Nanobody variants against a DUF1491 domain-containing protein

A phenylalanine on a β-strand marks this site, with a helix and a histidine-bearing loop nearby. The target is a DUF1491 domain-containing protein from a Rhodospirillaceae bacterium, and the binder is a nanobody. Every structure and binding outcome here comes from prediction, and none from measurement.

Target: MAIDRLKTSIWIQAQTRICGLAHIPIFVVKKGDPDAGVVLLKVSSMDGLCRLYSQIRDPSGALAWSQSASGGNRLNDADADAYIEKQKKYDPDIWVVEVEDPNGLYQLDGKEM

Starting nanobody: QVQLQESGGGLVQAGGSLRLSCAASGRTYRVQTMGWFRQAPGKEREFVTAIDNIFGRINYADSVKGRFTISRDNAKNTAYLQMNSLKPEDTAVYYCAGSHIGVSPTESNYAYWGQGTQVTVSS

Modelled complex:
């Protein structure tokens, strides 16, 4: 059952099951607010580069993702981690989730905008 | 990288109890799930139980539900397996295993393994 406005902790738990079935390593780097915490998602290619996705809502209210924090570009891990540390200080309610996806199998849940 | 160290194995009579411990050291942030597998002579290694350190989710194999209890101490990066009402068929080498978050019974999801501790349940 998919509910468009799942509590954040429930959405993450579902993601951990999906990743487990697909054998995609996933980590909760920082816990956030279980009800409404926003997710910052790092997807690592395991080649020293990654993509950062910030959770947003599209005009219809559906879950979506933005790479605008990085200008839509891949980052090296050091730059990604620095941004993440800055966001953790600014908003203590965020979740930070990391996925290790060298084979490009991870499917983002929602449109990328 | 990550080291897992089991302790607490031994010989016990049927109906008895035993408590296993598994301490994680090294890059422990990569071990968000700790669990136990076991292997009896001549059998494939099988899932026993796992617990995650983020949501507290627990998975038990049907064969141990109600008799075994997994718990963890987050500050010490240590998981514990309390085994009660032990049966001769519980005799096996018990392996601590660690993985990314998720309490999957699937062995291939676990990246880190201890060396195993023998549990022997006599009739």
């Amino acid at each position: 059952m998919a509910i468009d406005r799942l509590k954040t902790s429930i959405w993450i738990q579902a993601q951990t099951r999906i990743c487990g079935l697909a054998h995609i390593p996933i980590f909760v780097v920082k816990k956030g607010d279980p009800d409404a915490g926003v997710v910052l998602l790092k997807v690592s290619s395991m080649d020293g580069l990654c993509r950062l996705y910030s959770q947003i809502r599209d005009p219809s209210g559906a879950l979506a993702w933005s790479q605008s924090a990085s200008g839509g570009n891949r980052l090296n891990d050091a730059d990604a981690d620095a941004y993440i540390e800055k966001q953790k200080k600014y908003d203590p309610d965020i979740w930070v989730v990391e996925v290790e996806d060298p084979n490009g199998l991870y499917q983002l849940d929602g449109k990328e905008m | 990288q990550v080291q897992l160290q089991e302790s607490g194995g031994g010989l016990v009579q049927a109906g008895g109890s035993l408590r296993l411990s598994c301490a994680a050291s090294g890059r422990t942030y990569r071990v968000q799930t700790m669990g136990w597998f076991r292997q009896a002579p001549g059998k494939e290694r099988e899932f026993v139980t796992a617990i995650d350190n983020i949501f507290g989710r627990i998975n038990y194999a049907d064969s141990v539900k109600g008799r075994f209890t997994i718990s963890r101490d987050n500050a010490k990066n240590t998981a514990y397996l309390q085994m009660n009402s032990l049966k001769p068929e519980d005799t096996a080498v018990y392996y601590c295993a660690g993985s990314h978050i998720g309490v999957s019974p699937t062995e291939s999801n676990y990246a880190y393994w201890g060396q195993g501790t023998q549990v022997t349940v006599s009739s």

Numbering runs sequentially along each chain, without an antibody scheme. Mutations are always in the binder, and each variant is built on and compared with the best design so far.

The first variant is R57→S, in CDR2. The arginine packs on target Q13, hydrogen-bonds to its backbone and to T16, and sits near the like-charged R17. Predicted affinity is about unchanged, and R57 stays. Serine only grazes Q13, so the arginine's contacts may be worth little, or may be offset by repulsion.

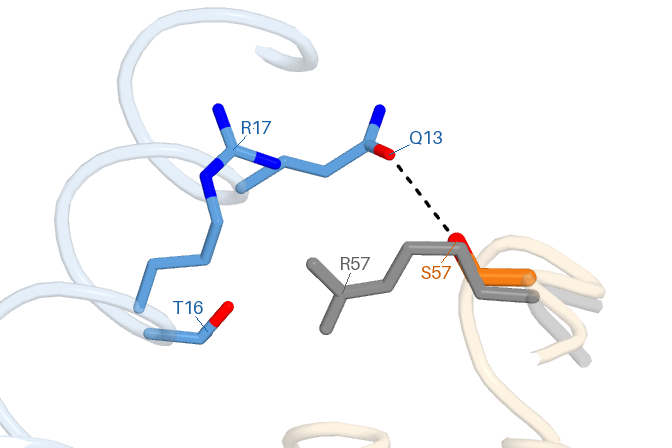
R57→S beside target Q13, T16 and R17, with the old side chain gray, the new one orange and target residues blue. Each close-up shows one of several predicted models, with close polar atoms joined by dashes; the discussion ignores those that don't recur across predictions.

F55→D replaces a CDR2 ring that rests against target S9, I12, Q13 and W95. The variant is far less likely to bind, by the model. No reliable pose emerges, plausibly because a small, charged carboxylate suits this largely nonpolar patch badly.

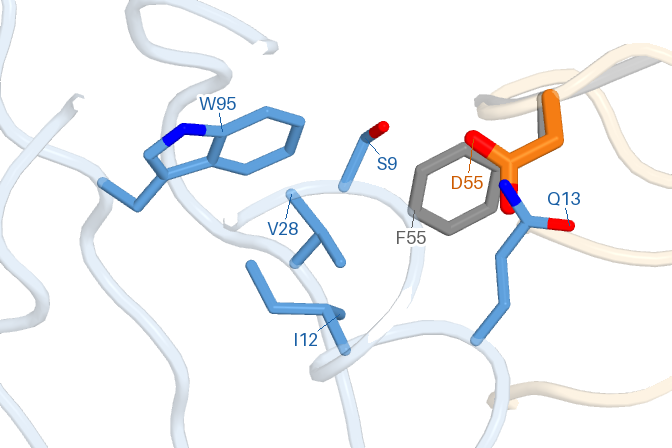
F55→D laid onto the earlier design's pose, with target S9, I12, Q13, V28 and W95.

In CDR3, T106→Q changes a residue that only brushes target H23. Expected affinity stays much the same, and T106 remains. Glutamine makes equally little contact despite its longer reach.

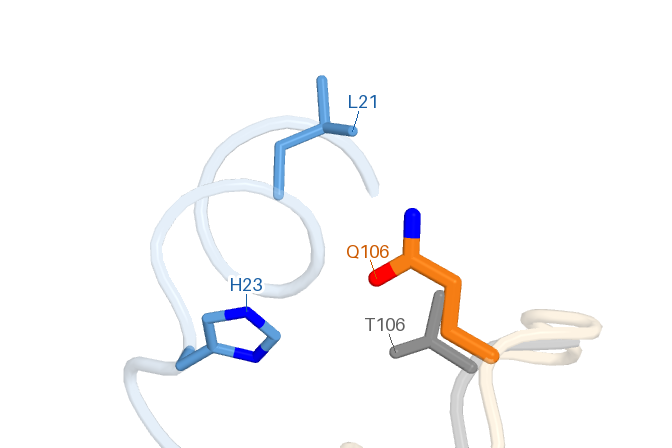
T106→Q near target L21 and H23.

I101→P alters a CDR3 residue that packs on target T16 and I26 and forms a backbone-to-backbone hydrogen bond with I26. This is a poorer predicted binder. Proline keeps only the T16 contact, while binder Q32 stops packing on V28 and binder R57 loses its bond to T16. With a rigid ring and no amide hydrogen, proline probably cannot pair with the target strand.

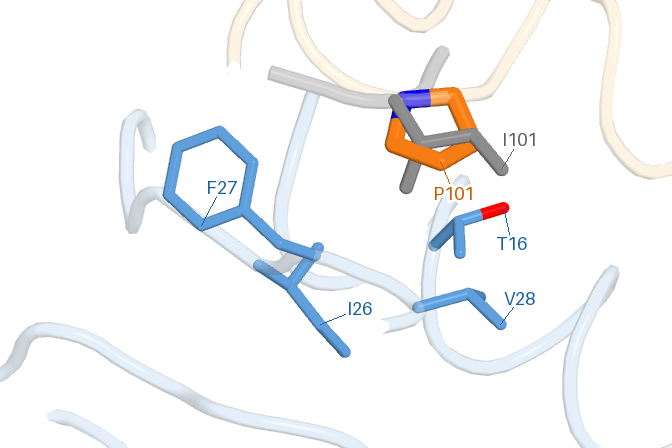
I101→P with target T16, I26, F27 and V28.

Binder I54, in CDR2, lies against target V28 and K31, and its backbone hydrogen-bonds to K31. I54→L is expected to reduce affinity sharply. The model finds no dependable pose. Leucine is the same size but branches farther from the backbone, which suggests that shape matters here.

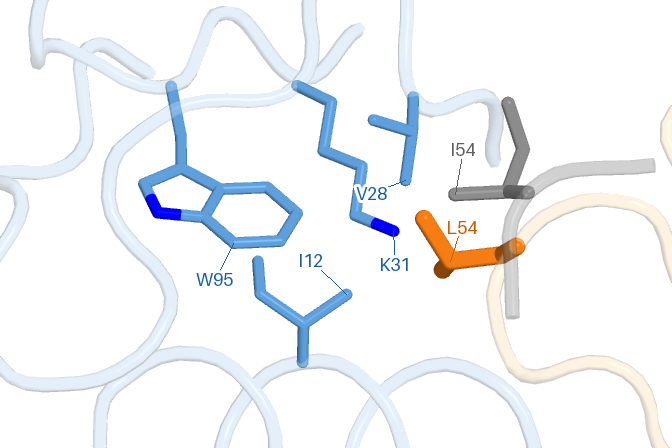
I54→L with target I12, V28, K31 and W95.

F55→R puts a long, positive side chain in place of the ring on target S9, I12, Q13 and W95. By the model, binding becomes less likely. The nanobody takes a different pose, where the arginine hydrogen-bonds with target R5, L6 and T8 and packs on T8, A36 and V38, close to R5's positive charge. The original patch seems to accept neither sign of charge.

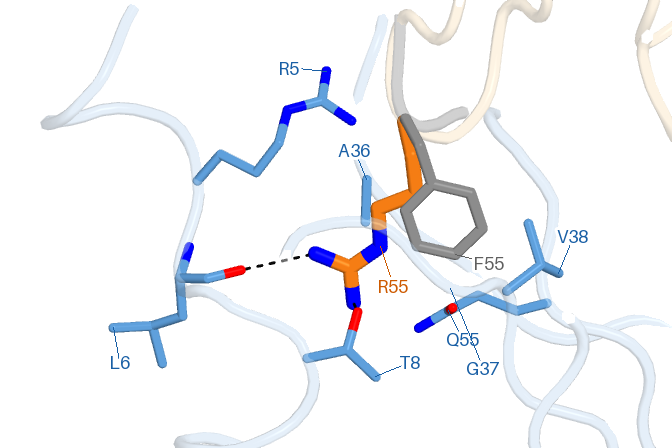
F55→R with the old binder laid onto the new pose, near target R5, L6, T8, A36 and V38.

Q32→E changes a CDR1 residue that packs on target F27 and V28 and hydrogen-bonds to the V28 backbone. The result is a much poorer predicted binder, with no trustworthy pose. Glutamate has nearly the same shape, but it cannot donate a side-chain hydrogen bond and would bring charge against nonpolar residues. Either could explain the loss.

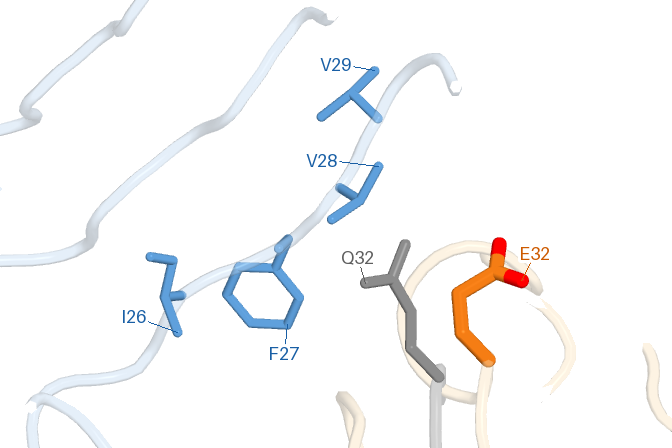
Q32→E beside target I26, F27, V28 and V29.

S99→G removes a CDR3 side chain that has no consistent contact with the target. The mutation is expected to enhance affinity and joins the best design so far. Glycine makes no steady contact either, but the hydrogen bond to target H23 passes from binder N109 to S108, and binder R57 no longer sits close to R17. Glycine's backbone freedom may let the loop settle differently.

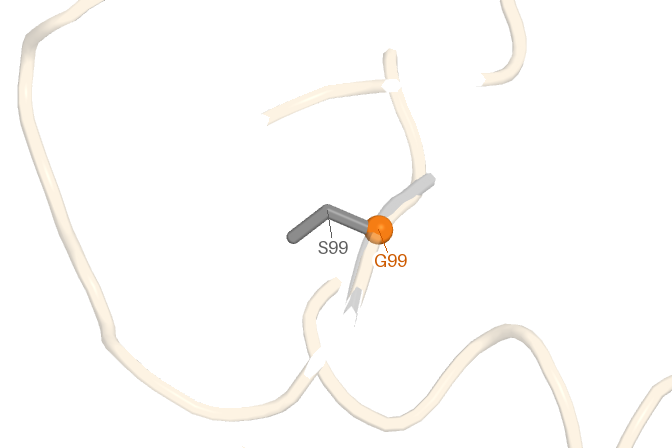
S99→G, with no target residue close enough to draw.

R57→S returns, now alongside G99, where the arginine still packs on target Q13 and bonds to its backbone and to T16. The model sees no real change in the likelihood of binding, so R57 stays. Serine hydrogen-bonds to Q13. Since the nearby like charge is already gone, the simpler reading is that the arginine's contacts add little.

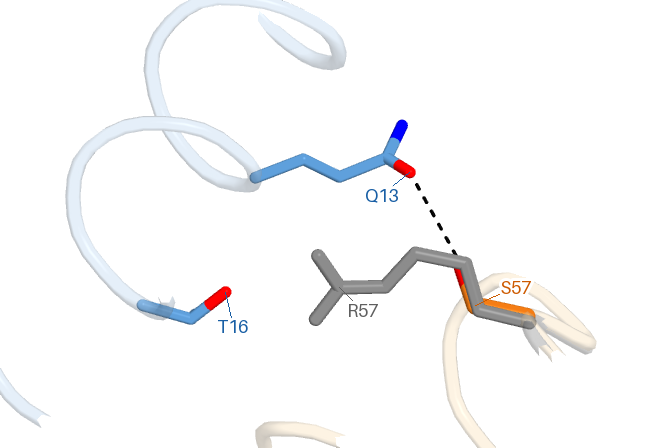
R57→S in the G99 design, with target Q13 and T16.

Binder N109, in CDR3, now packs on target G20 and hydrogen-bonds to its backbone. N109→L gives a far poorer predicted binder. Leucine touches G20 and H23 but cannot make that bond. Binder S108 also loses its bond to H23, H100 comes off I26, and R57 is near R17 again. The asparagine probably helps hold CDR3 in position.

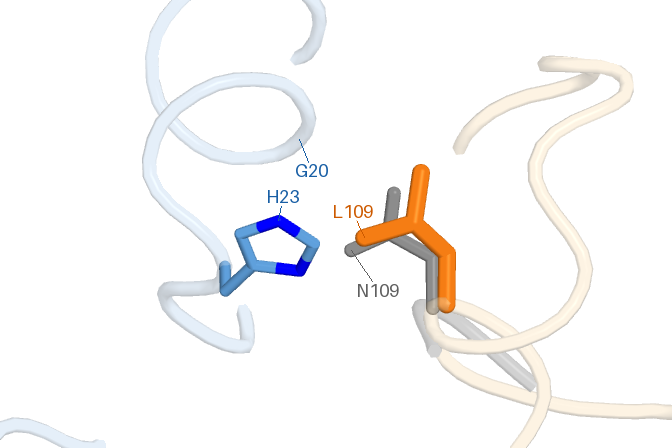
N109→L with target G20 and H23.

I54→M offers an unbranched chain in place of the isoleucine on target V28 and K31. Affinity is expected to fall. Methionine keeps the V28 contact and the backbone bond to K31, but no longer packs on K31. Taken with leucine, this suggests a preference for isoleucine's branching close to the backbone.

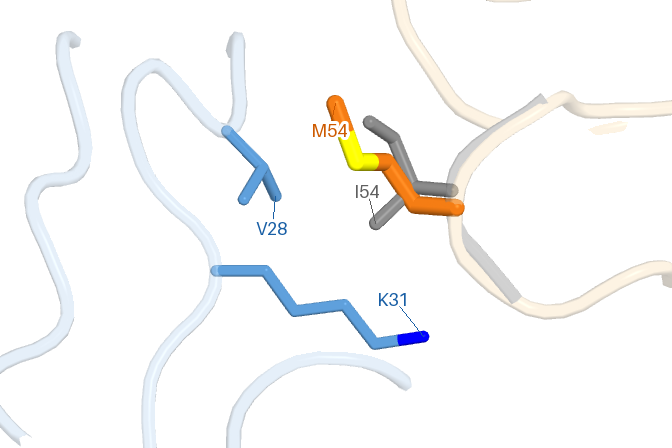
I54→M with target V28 and K31.

I101→V trims a carbon from the residue that packs on target T16 and I26 and pairs with the I26 backbone. The variant is more likely to bind, by the model, and V101 is carried forward. Valine preserves those contacts, and binder F55 gains packing on V28. Unlike proline, it keeps a strand-friendly backbone, and its smaller size may let the binder sit closer.

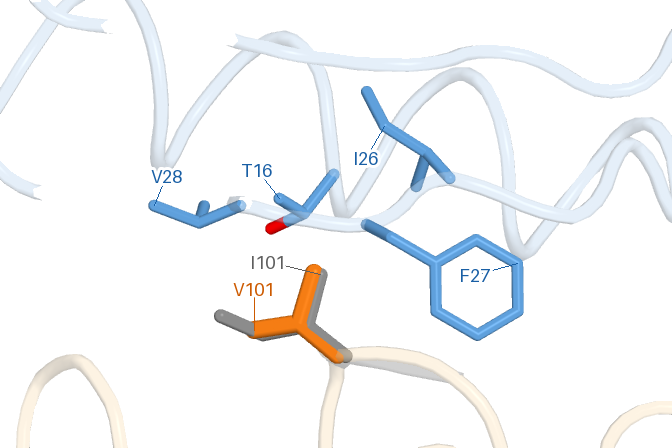
I101→V with target T16, I26, F27 and V28.

In CDR1, Y29→N replaces a ring that just skims target F27. This is a better predicted binder and becomes the best design so far. Asparagine has no lasting target contact, but neighboring binder R30 adds a salt bridge to E98 alongside the one to E100. The benefit is probably indirect, through the placement of that arginine.

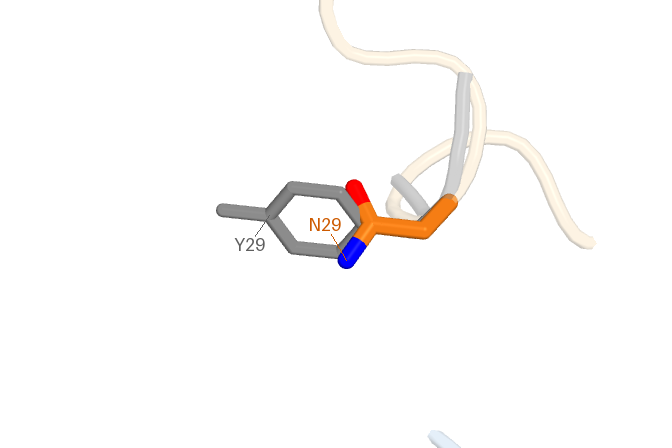
Y29→N, with no target residue near enough to show.

R30→L swaps out that arginine, which lies on target F27 and forms salt bridges with E98 and E100. A large drop in affinity is expected. Leucine loses the salt bridges and hardly reaches F27. A nonpolar chain apparently cannot replace one that both covers the ring and answers the acidic pair.

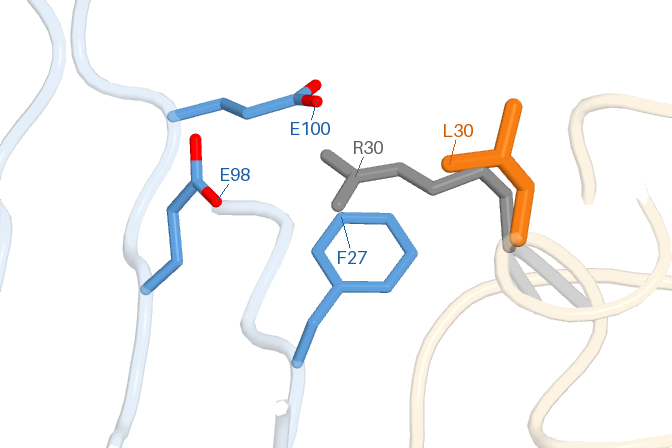
R30→L with target F27, E98 and E100.

F55→V keeps the position nonpolar but shrinks a side chain that now spans target S9, I12, Q13, V28 and W95. By the model, the variant is much less likely to bind. Valine packs only on Q13, and binder R57 trades its bonds to T16 and the Q13 backbone for one to the Q13 side chain. The patch appears to need a broad surface as well as an uncharged one.

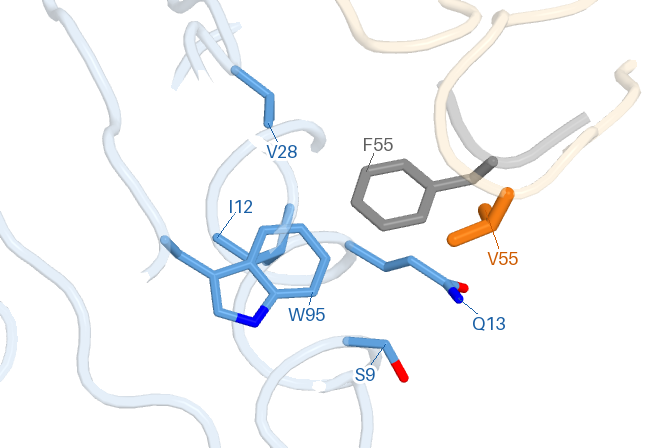
F55→V with target S9, I12, Q13, V28 and W95.

R30→G removes the whole side chain that meets target F27, E98 and E100. Predicted affinity falls steeply, and no convincing pose is found. As with leucine, the missing positive charge and reach are likely causes, and glycine may also loosen CDR1.

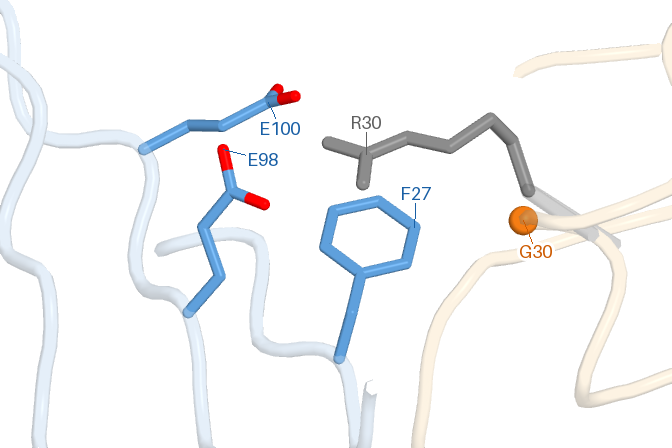
R30→G laid onto the earlier design's pose, with target F27, E98 and E100.

N109→Q lengthens the amide that rests on target G20 and bonds to its backbone. The variant is a much poorer predicted binder. Glutamine still packs on G20 but hydrogen-bonds to H23 instead. Elsewhere, binder H100 loses its packing on I26, V101 on F27, and T106 on H23. Leucine and glutamine both give up the G20 bond, suggesting that it takes an amide of asparagine's length.

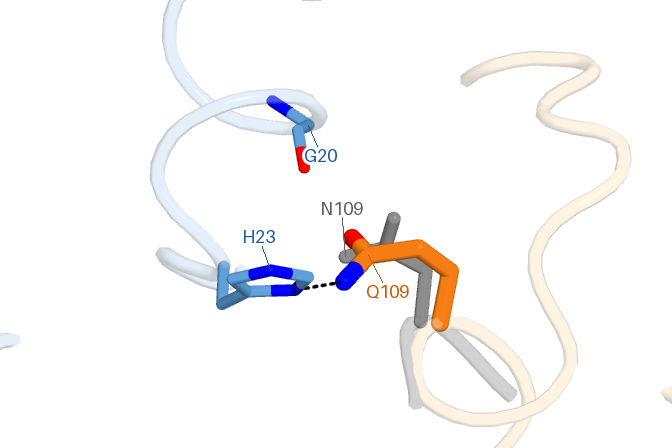
N109→Q with target G20 and H23.

S108→V replaces the CDR3 hydroxyl that hydrogen-bonds to target H23. Expected affinity holds about level, and S108 is retained. Valine packs on H23 instead, so the histidine seems to accept either kind of contact.

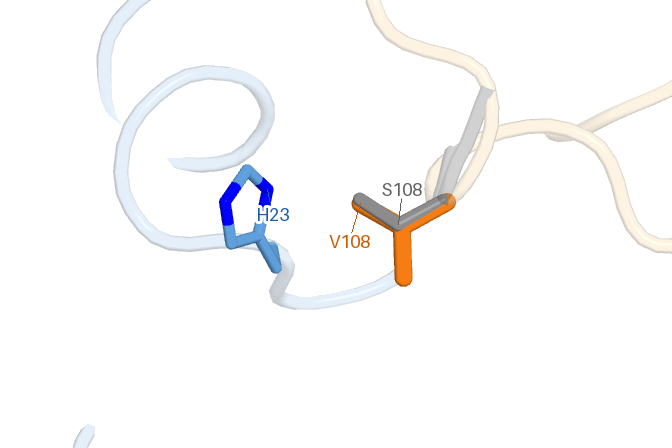
S108→V beside target H23.

The best design overall carries S99→G, I101→V and Y29→N. It is a far better predicted binder than the starting nanobody, and its modelled interface is confident.

Final nanobody: QVQLQESGGGLVQAGGSLRLSCAASGRTNRVQTMGWFRQAPGKEREFVTAIDNIFGRINYADSVKGRFTISRDNAKNTAYLQMNSLKPEDTAVYYCAGGHVGVSPTESNYAYWGQGTQVTVSS

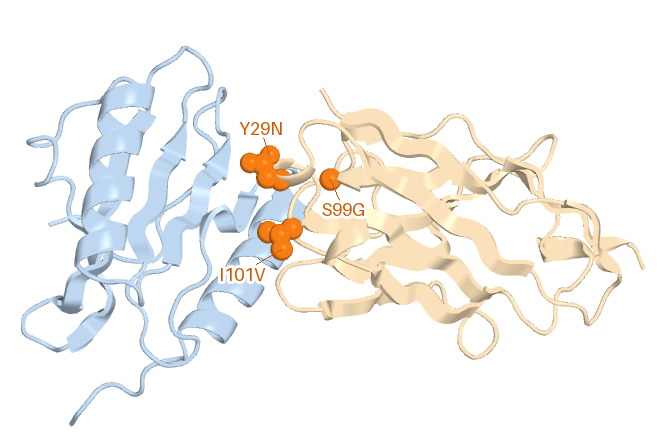
The final complex, with the target pale blue, the binder pale orange and side chains that differ from the start as orange spheres.

The predictions favor a binder that grips the target strand from I26 to V28 and meets the surfaces around it. Binder position 30 wants a long, positive side chain over F27 that reaches E98 and E100. Position 32 favors a neutral amide bonded to the V28 backbone, and position 101 a compact, branched residue whose backbone pairs with I26. Position 55 favors a large aromatic ring across I12, V28 and W95, position 54 isoleucine against V28 and K31, and position 109 asparagine at the G20 backbone.

Glycine at 99 and asparagine at 29 are favored without steady contacts of their own, probably through their effect on neighbors, while 57, 106 and 108 tolerate the substitutions tried. The predictions disfavor charge or a small side chain at 55, an acid at 32, proline at 101 and loss of the positive charge at 30. They also weigh against seemingly conservative swaps that change the branching at 54 or the length at 109.